# Fitting a minibinder to a SurA N-terminal domain

A surface that mixes greasy side chains, charges and exposed backbone poses a chemical problem: a binder must cover the nonpolar patches without stripping water from polar groups it cannot pair. Here that surface belongs to a SurA N-terminal domain-containing protein from an Acidobacteriota bacterium, and the binder has 66 residues. All structures and binding outcomes below are computed, not measured.

Target sequence: MSFARKLPGIALIALCTAASIGAEVIDRVMATVNRQAILLSDVNAARLFQLVPPAGGGDPIASTLDRLIERSLILEEVERYQPPEPAREEIDTRLAAIRQRFRAADAFPRALATVGLSEEQLRGFIRNDLRMATYINERFAETESGARETLVAEWVVSLRRRAEVIVLYLPG

Starting binder: QLFYKSKEERFKIYLQAFADLGEEVKKSGSKKAKELLERLKENAKQNFSDDEVEEMEEIVERVLRR

The predicted pose of the binder on its target:
Amino acid sequence: MSFARKLPGIALIALCTAASIGAEVIDRVMATVNRQAILLSDVNAARLFQLVPPAGGGDPIASTLDRLIERSLILEEVERYQPPEPAREEIDTRLAAIRQRFRAADAFPRALATVGLSEEQLRGFIRNDLRMATYINERFAETESGARETLVAEWVVSLRRRAEVIVLYLPG
Amino acid sequence: QLFYKSKEERFKIYLQAFADLGEEVKKSGSKKAKELLERLKENAKQNFSDDEVEEMEEIVERVLRR
Repeated sequence: MSFARKLPGIALIALCTAASIGAEVIDRVMATVNRQAILLSDVNAARLFQLVPPAGGGDPIASTLDRLIERSLILEEVERYQPPEPAREEIDTRLAAIRQRFRAADAFPRALATVGLSEEQLRGFIRNDLRMATYINERFAETESGARETLVAEWVVSLRRRAEVIVLYLPG
Repeated sequence: QLFYKSKEERFKIYLQAFADLGEEVKKSGSKKAKELLERLKENAKQNFSDDEVEEMEEIVERVLRR
């Protein structure tokens, strides 16, 4: 019942996707980052394929959304910089690692179908992750490894301050 | 963003976002929801035509009148 007896919200979730009534889930704007929108389908796919760091003990939708916002901000810098394209083999290796989490022969294709994602879209995400990694490695090349994580976080804070970010997801 | 959405699909998604924020304002008078409506309107002007943004505003007005 999405477990909703006057419910509280501790419950499971996602009524329309669980119902056998064939209802379509209309996508939603979860946030905007400048001229880009992050949609509920983006969040769902990122969770299913573990495309961003896993959520801790908090709200996993909010945590995933925040990671996608940060990613969008970084990608705007990457697009201005235009790092070289990653090798196809690097994309293939990352995709294989993701695919291997789906043990049954048809599990990976079914997971893609469940969220309406194509393999090509997933390859595009991986391509951009590799371009981001190249950019960050170059930008912080002179930084010792112990300080890099802090400096990257401070840089992302500055990007967020300069951007127009609207968060429309409101659980808390 | 992982998914391509056509401009028509994005327009429908934005219309729903405006309707949802309007319902929140109607139900609770939320200052946050009113602020988000104004911010989302300015964002929508960057992505949609004046006529499309007017439809988004009309949806909100219709929700508030009910």

Each variant makes its changes to the working design, the best binder so far, and is compared with it. The working design carries on unaltered unless a variant beats it.

## The second helix and the N-terminal loop

How does the L36F, L40I variant fare against the target? It is predicted to fare far worse. In the binder's second helix, Leu36 packs against the target's Leu168 and Leu170, and Leu40 against Leu168. Phe36 keeps only Leu168, Ile40 meets the target's Val29 instead, and the binder shifts. Both replacements are hydrophobic, so shape may matter more here than greasiness.

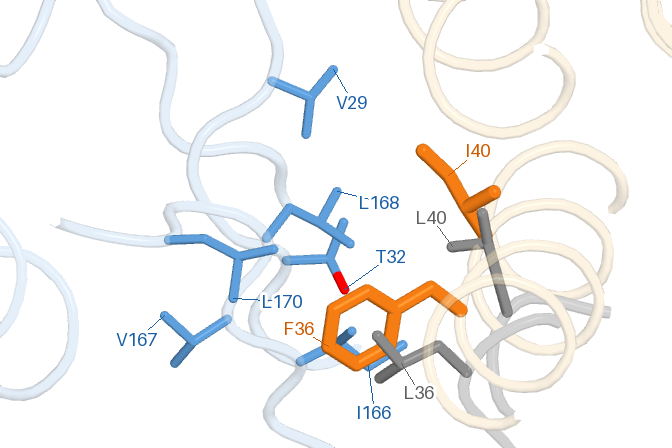
L36F and L40I near the target's Val29, Leu168 and Leu170, with old side chains gray, new ones orange and target residues blue. In every panel, a dashed line is a polar contact in that particular model; only those that persist from model to model count as bonds in the text.

Do L2N, I13Y and N43Q improve recognition of the target? No, predicted recognition worsens. In the binder's N-terminal loop, Asn2 gives up leucine's packing against the target's Asp42, Leu51 and Phe125. In the first helix, Tyr13 loses the target's Asp27 and Arg28. Gln43 adds hydrogen bonds to the target's Thr32 and Glu164 backbone, but these apparently cannot repay the lost packing.

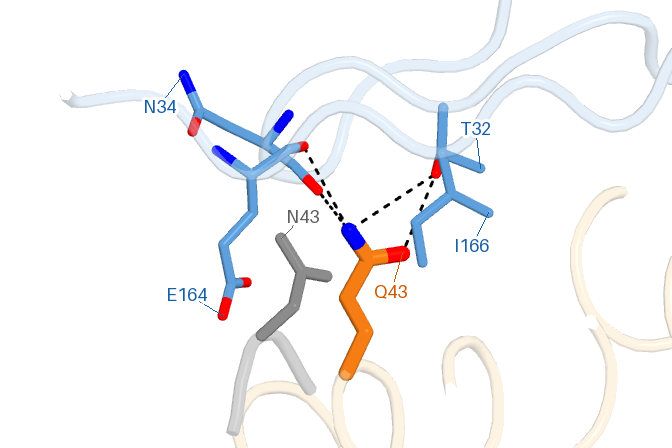
N43Q beside the target's Thr32, Asn34, Glu164 and Ile166.

Determine whether binding rises after Y4F, D20P and Q46E. It is predicted to fall sharply, with no reliable bound arrangement. The binder's Tyr4 and Asp20 only graze the target, while Gln46 makes a backbone hydrogen bond with the target's Arg35. Proline could disrupt the first helix, though its effect is not isolated.

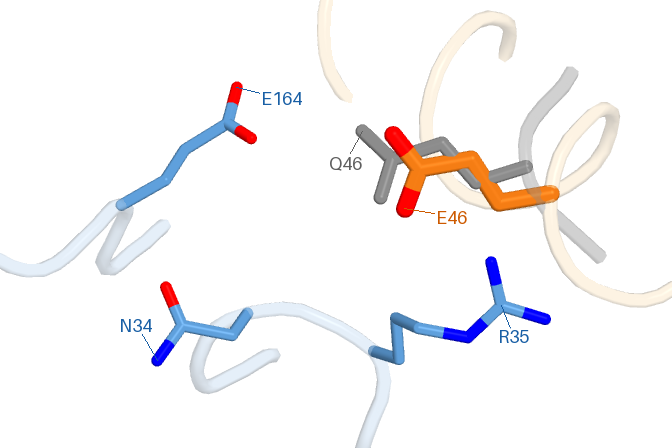
Q46E near the target's Asn34, Arg35 and Glu164.

How does the variant with L2F, F3L and L40E compare? It fares far worse in the prediction and cannot be placed with confidence. The binder's Leu2 and Phe3 cover a patch that includes the target's Leu51, Leu117 and Phe125. Swapping them may spoil that fit, while Glu40 puts a charge where leucine meets the target's Leu168.

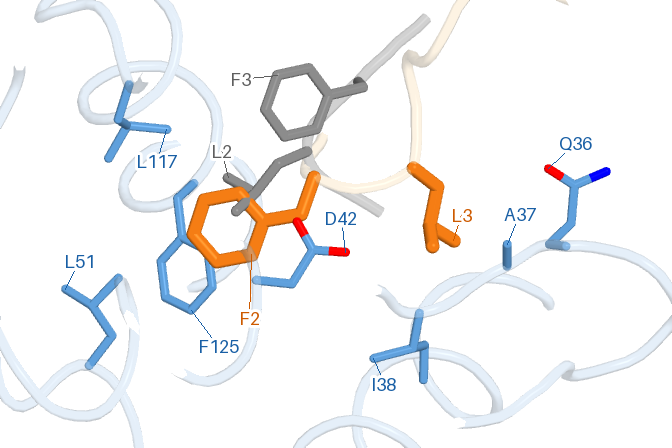
L2F and F3L near the target's Asp42, Leu51, Leu117 and Phe125.

Is the target better recognized after Q1M, K5N and R39F? No, computed recognition is much poorer, and the docking is uncertain. The binder's Gln1 makes only glancing contacts, but Lys5 lies against the target's Leu39 and Arg39 hydrogen-bonds to its Val165 backbone. Asparagine is shorter than lysine, and a phenylalanine ring cannot supply that bond.

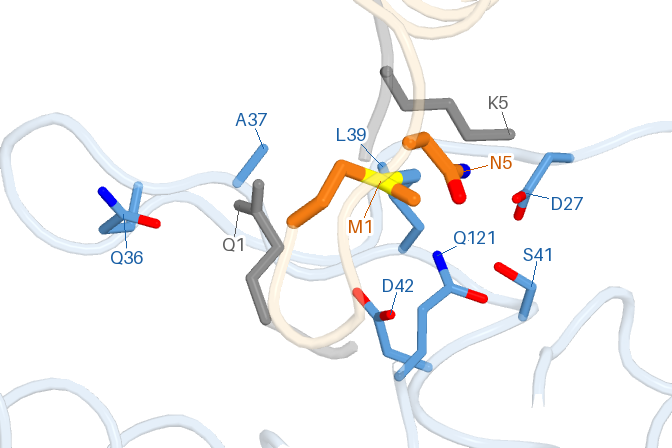
Q1M and K5N near the target's Gln36, Ala37, Leu39 and Asp42.

Does binding rise with K5Y, Y14Q and L40N? No, expected binding drops steeply, and no convincing complex emerges. These changes replace the binder side chains resting on the target's Leu39, Val29 and Leu168, respectively. The last two trade nonpolar surface for amides, plausibly poor partners for valine and leucine.

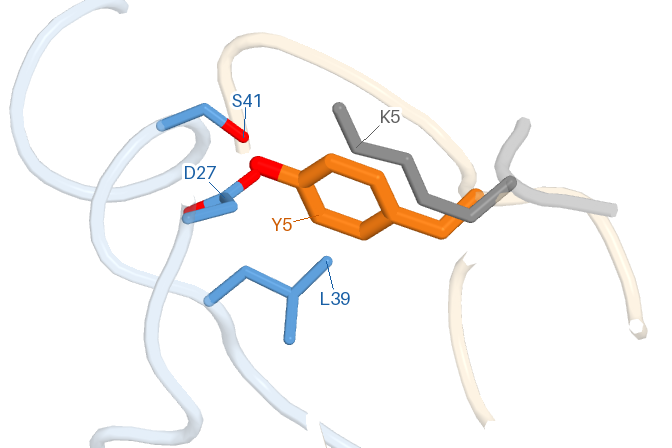
K5Y laid onto the earlier design's pose, near the target's Asp27, Leu39 and Ser41.

## Along the target's strands

How does the L36F, Q46N variant fare? Far worse, according to the prediction. The binder's Asn46 preserves the backbone hydrogen bond with the target's Arg35, while Phe36 touches the target's Val167 and Leu168 but loses Leu170. A second setback with Phe36 suggests that the ring fits poorly, although it never appears alone.

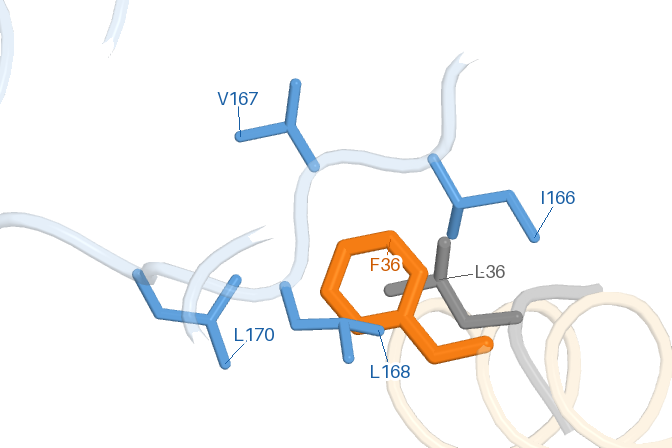
L36F beside the target's Val167, Leu168 and Leu170.

Do R39Y and N47D confer better recognition? No, modelled recognition worsens greatly, leaving the binder's position unresolved. The binder's Asn47 only brushes the target's Arg35, whereas Arg39 bonds to the target's Val165 backbone and lies along Ile166. As with R39F, a rigid ring may be unable to do both jobs.

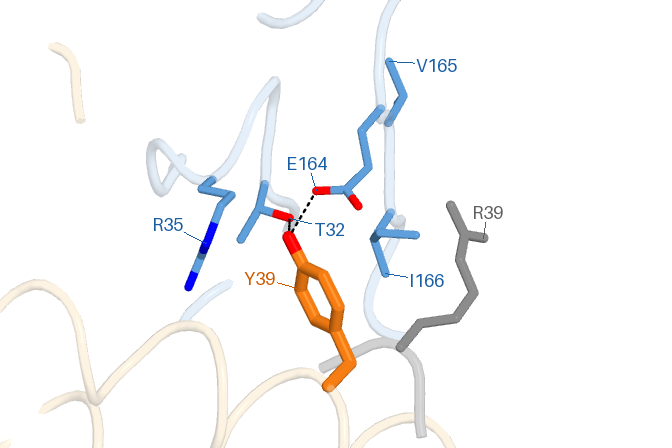
R39Y near the target's Glu164, Val165 and Ile166.

Determine whether L2M and N43Y raise binding. No, predicted binding falls a long way. The binder's Met2 keeps the target's Asp42 and Phe125 but loses Leu51. Tyr43 packs against the target's Thr32 and Arg35, surrendering Ile166 and the hydrogen bond to the Asn34 backbone. A few new contacts elsewhere apparently do not compensate.

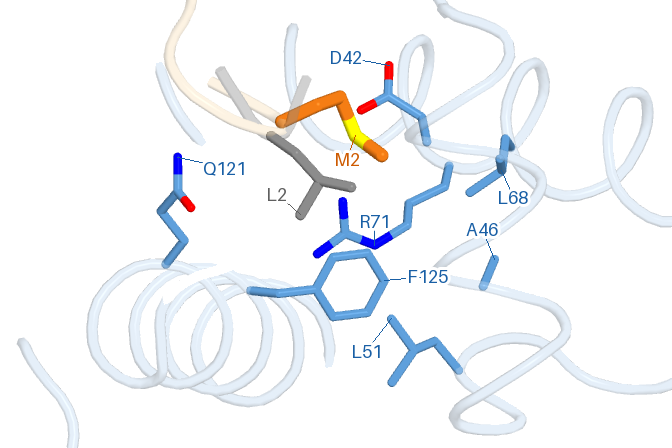
L2M near the target's Asp42, Leu51 and Phe125.

How does the variant with K5R, L40I and Q46E compare? It is predicted to fare worse. The binder's Arg5 stays on the target's Leu39, adding a hydrogen bond to Ser41 and a salt bridge to Asp42. However, Ile40 scarcely reaches the target's Leu168, and Glu46 loses the bond with its Arg35. Those losses may mask a useful arginine.

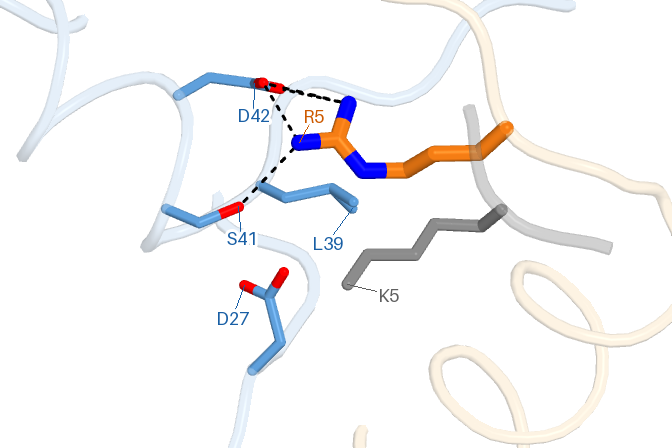
K5R near the target's Leu39, Ser41 and Asp42.

## The helices and their polar side chains

Do Q16N, D20E and L36K improve recognition? Yes, predicted recognition improves greatly, and this becomes the working design. In the binder's first helix, Asn16 gains contact with the target's Ile26, and the longer Glu20 forms a salt bridge with Arg28, which aspartate only grazed. Lys36 exchanges leucine's packing for a hydrogen bond to the target's Val167 backbone. The binder also shifts, bringing Gln1 into a backbone pairing with the target's Ala37, so no single change can claim the gain.

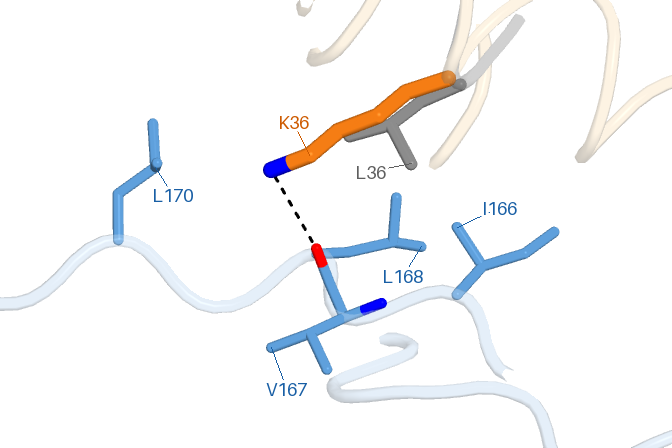
L36K near the target's Val167, Leu168 and Leu170, with the old binder laid onto the new pose.

Does binding rise after K36V, L40K and R66M? No, computed binding falls sharply, with no dependable placement. Valine's side chain cannot make Lys36's bond to the target's Val167, and Lys40 brings a charge to the contact with the target's Leu168. The binder's Arg66 has no steady contact to lose.

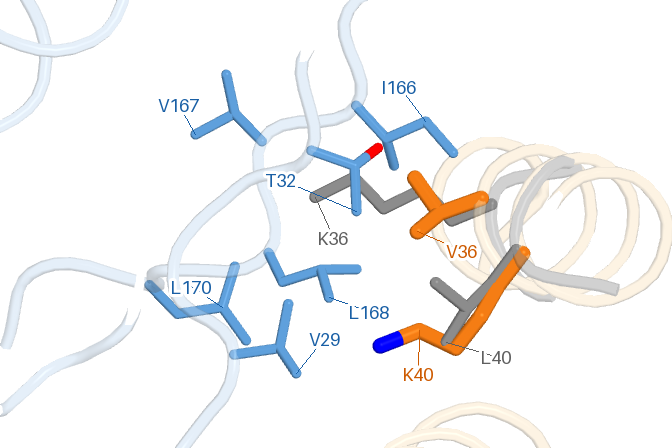
K36V and L40K laid onto the earlier design's pose, near the target's Val167 and Leu168.

How does the Y4K, E8D, Q46A variant fare? The prediction is that it fares worse. The binder's positions 4 and 8 make little or no contact before or after. Ala46 still touches the target's Arg35, but the backbone hydrogen bond disappears as the binder shifts, which may contribute.

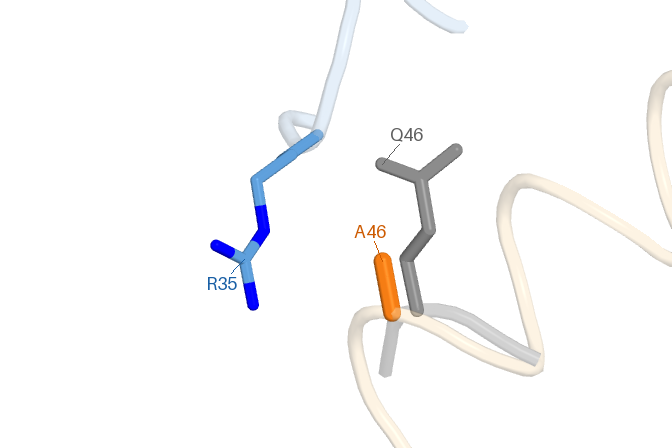
Q46A beside the target's Arg35.

Is recognition improved by E8S, Y14G and E55D? No, it is expected to be far poorer, and the bound arrangement is uncertain. The binder's Glu8 has no steady partner, and Glu55 in the third helix only skims the target's Arg5 and Lys6. Gly14 is the likeliest liability, since it removes the ring resting on the target's Val29 and may loosen the first helix.

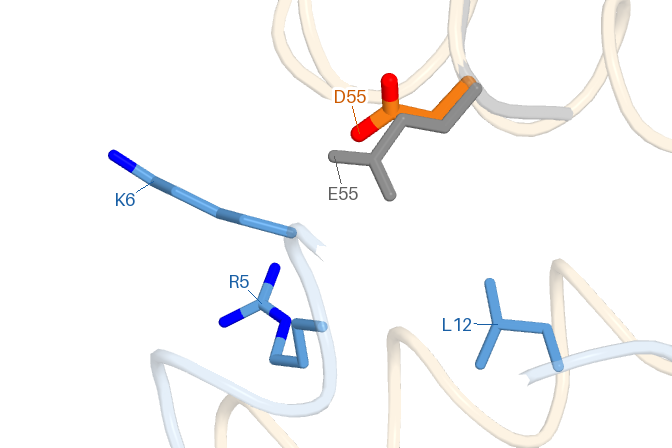
E55D laid onto the earlier design's pose, near the target's Arg5, Lys6 and Leu12.

## The loop and helices together

Determine whether binding rises after E20Q and N43Q. No, predicted binding stays roughly flat. The binder's Gln20 trades the salt bridge with the target's Arg28 for packing and a hydrogen bond to the Val29 backbone. Gln43 again bonds to the target's Thr32 and Glu164, while Gln1 loses its pairing with the target's Ala37. Gains and losses seem to cancel.

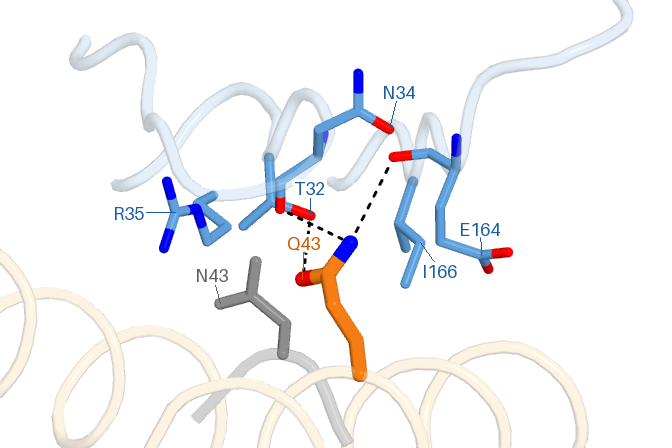
N43Q near the target's Thr32, Asn34, Glu164 and Ile166.

How does the K5R, I13A variant compare? It is predicted to fare better, and it becomes the working design. The binder's Lys5 pairs with the target's Asp27, whereas Arg5 pairs with Asp42 and hydrogen-bonds to Ser41 and the backbones of Val115 and Gly116. Ala13 makes a backbone-to-backbone bond with the target's Val29, perhaps because a smaller side chain lets the helix approach. As the binder shifts, Leu2 gains the target's Ile38 and Arg71. The two changes' contributions cannot be separated.

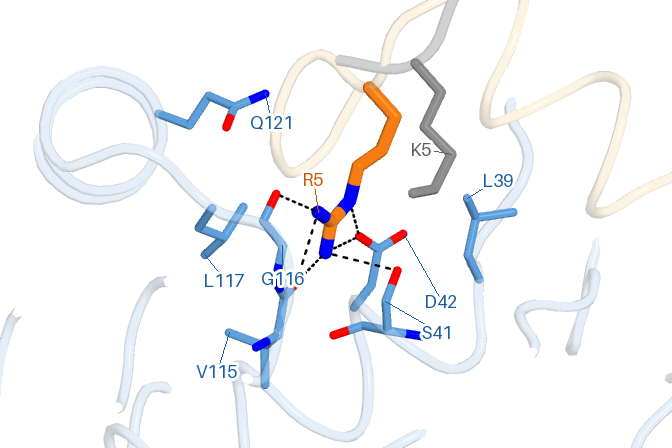
K5R among the target's Leu39, Ser41, Asp42, Val115 and Gly116.

Do Y4H, K12D and Q46R confer improved recognition? No, modelled recognition is about the same. The binder's His4 keeps the backbone bond with the target's Gln121 but loses tyrosine's bond to Asn128. Position 12 still only grazes the target's Asp27, and Arg46 retains the backbone bond with its Arg35. Bonds made through the backbone plausibly tolerate some variety of side chain.

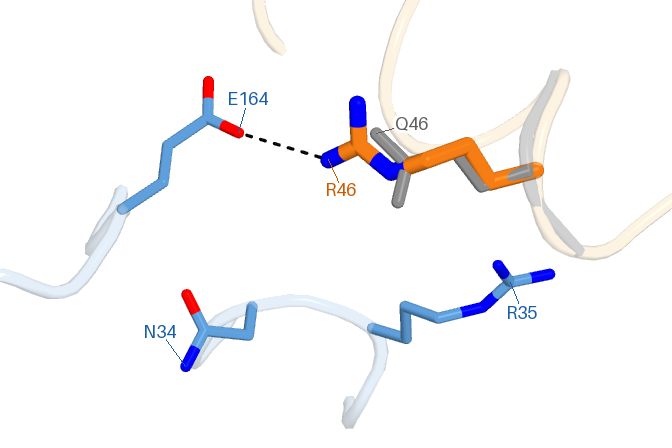
Q46R near the target's Asn34, Arg35 and Glu164.

## The whole interface

The best design overall carries K5R, I13A, Q16N, D20E and L36K. It is predicted to bind far better than the starting binder, with a confidently modelled interface.

Final binder: QLFYRSKEERFKAYLNAFAELGEEVKKSGSKKAKEKLERLKENAKQNFSDDEVEEMEEIVERVLRR

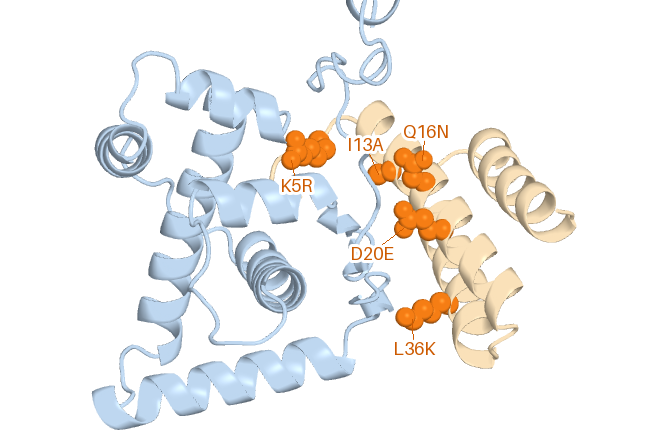
The final complex, with the target pale blue, the binder pale orange and side chains that differ from the start as orange spheres.

Because the changes come in groups, preferences at single positions are inferences. In the binder's loop, the predictions favor Leu2 against the target's Ile38 and Leu68, Phe3 against Leu51, Leu117 and Phe125, and an arginine at position 5 to reach Ser41 and Asp42.

In the first helix they favor a small residue at 13, Tyr14 over the target's Val29, and Asn16 and Glu20 beside its Arg28, though glutamine at 20 appears tolerable. In the second they favor long donors, Lys36 and Arg39, for the target's Val167 and Val165 backbone, Leu40 against its Leu168, and an amide at 43 for its Asn34 backbone.

The predictions discourage aromatic rings at binder positions 36, 39 and 43, proline or glycine in the first helix, and replacing Leu2, Phe3 or Leu40, even with another hydrophobic residue.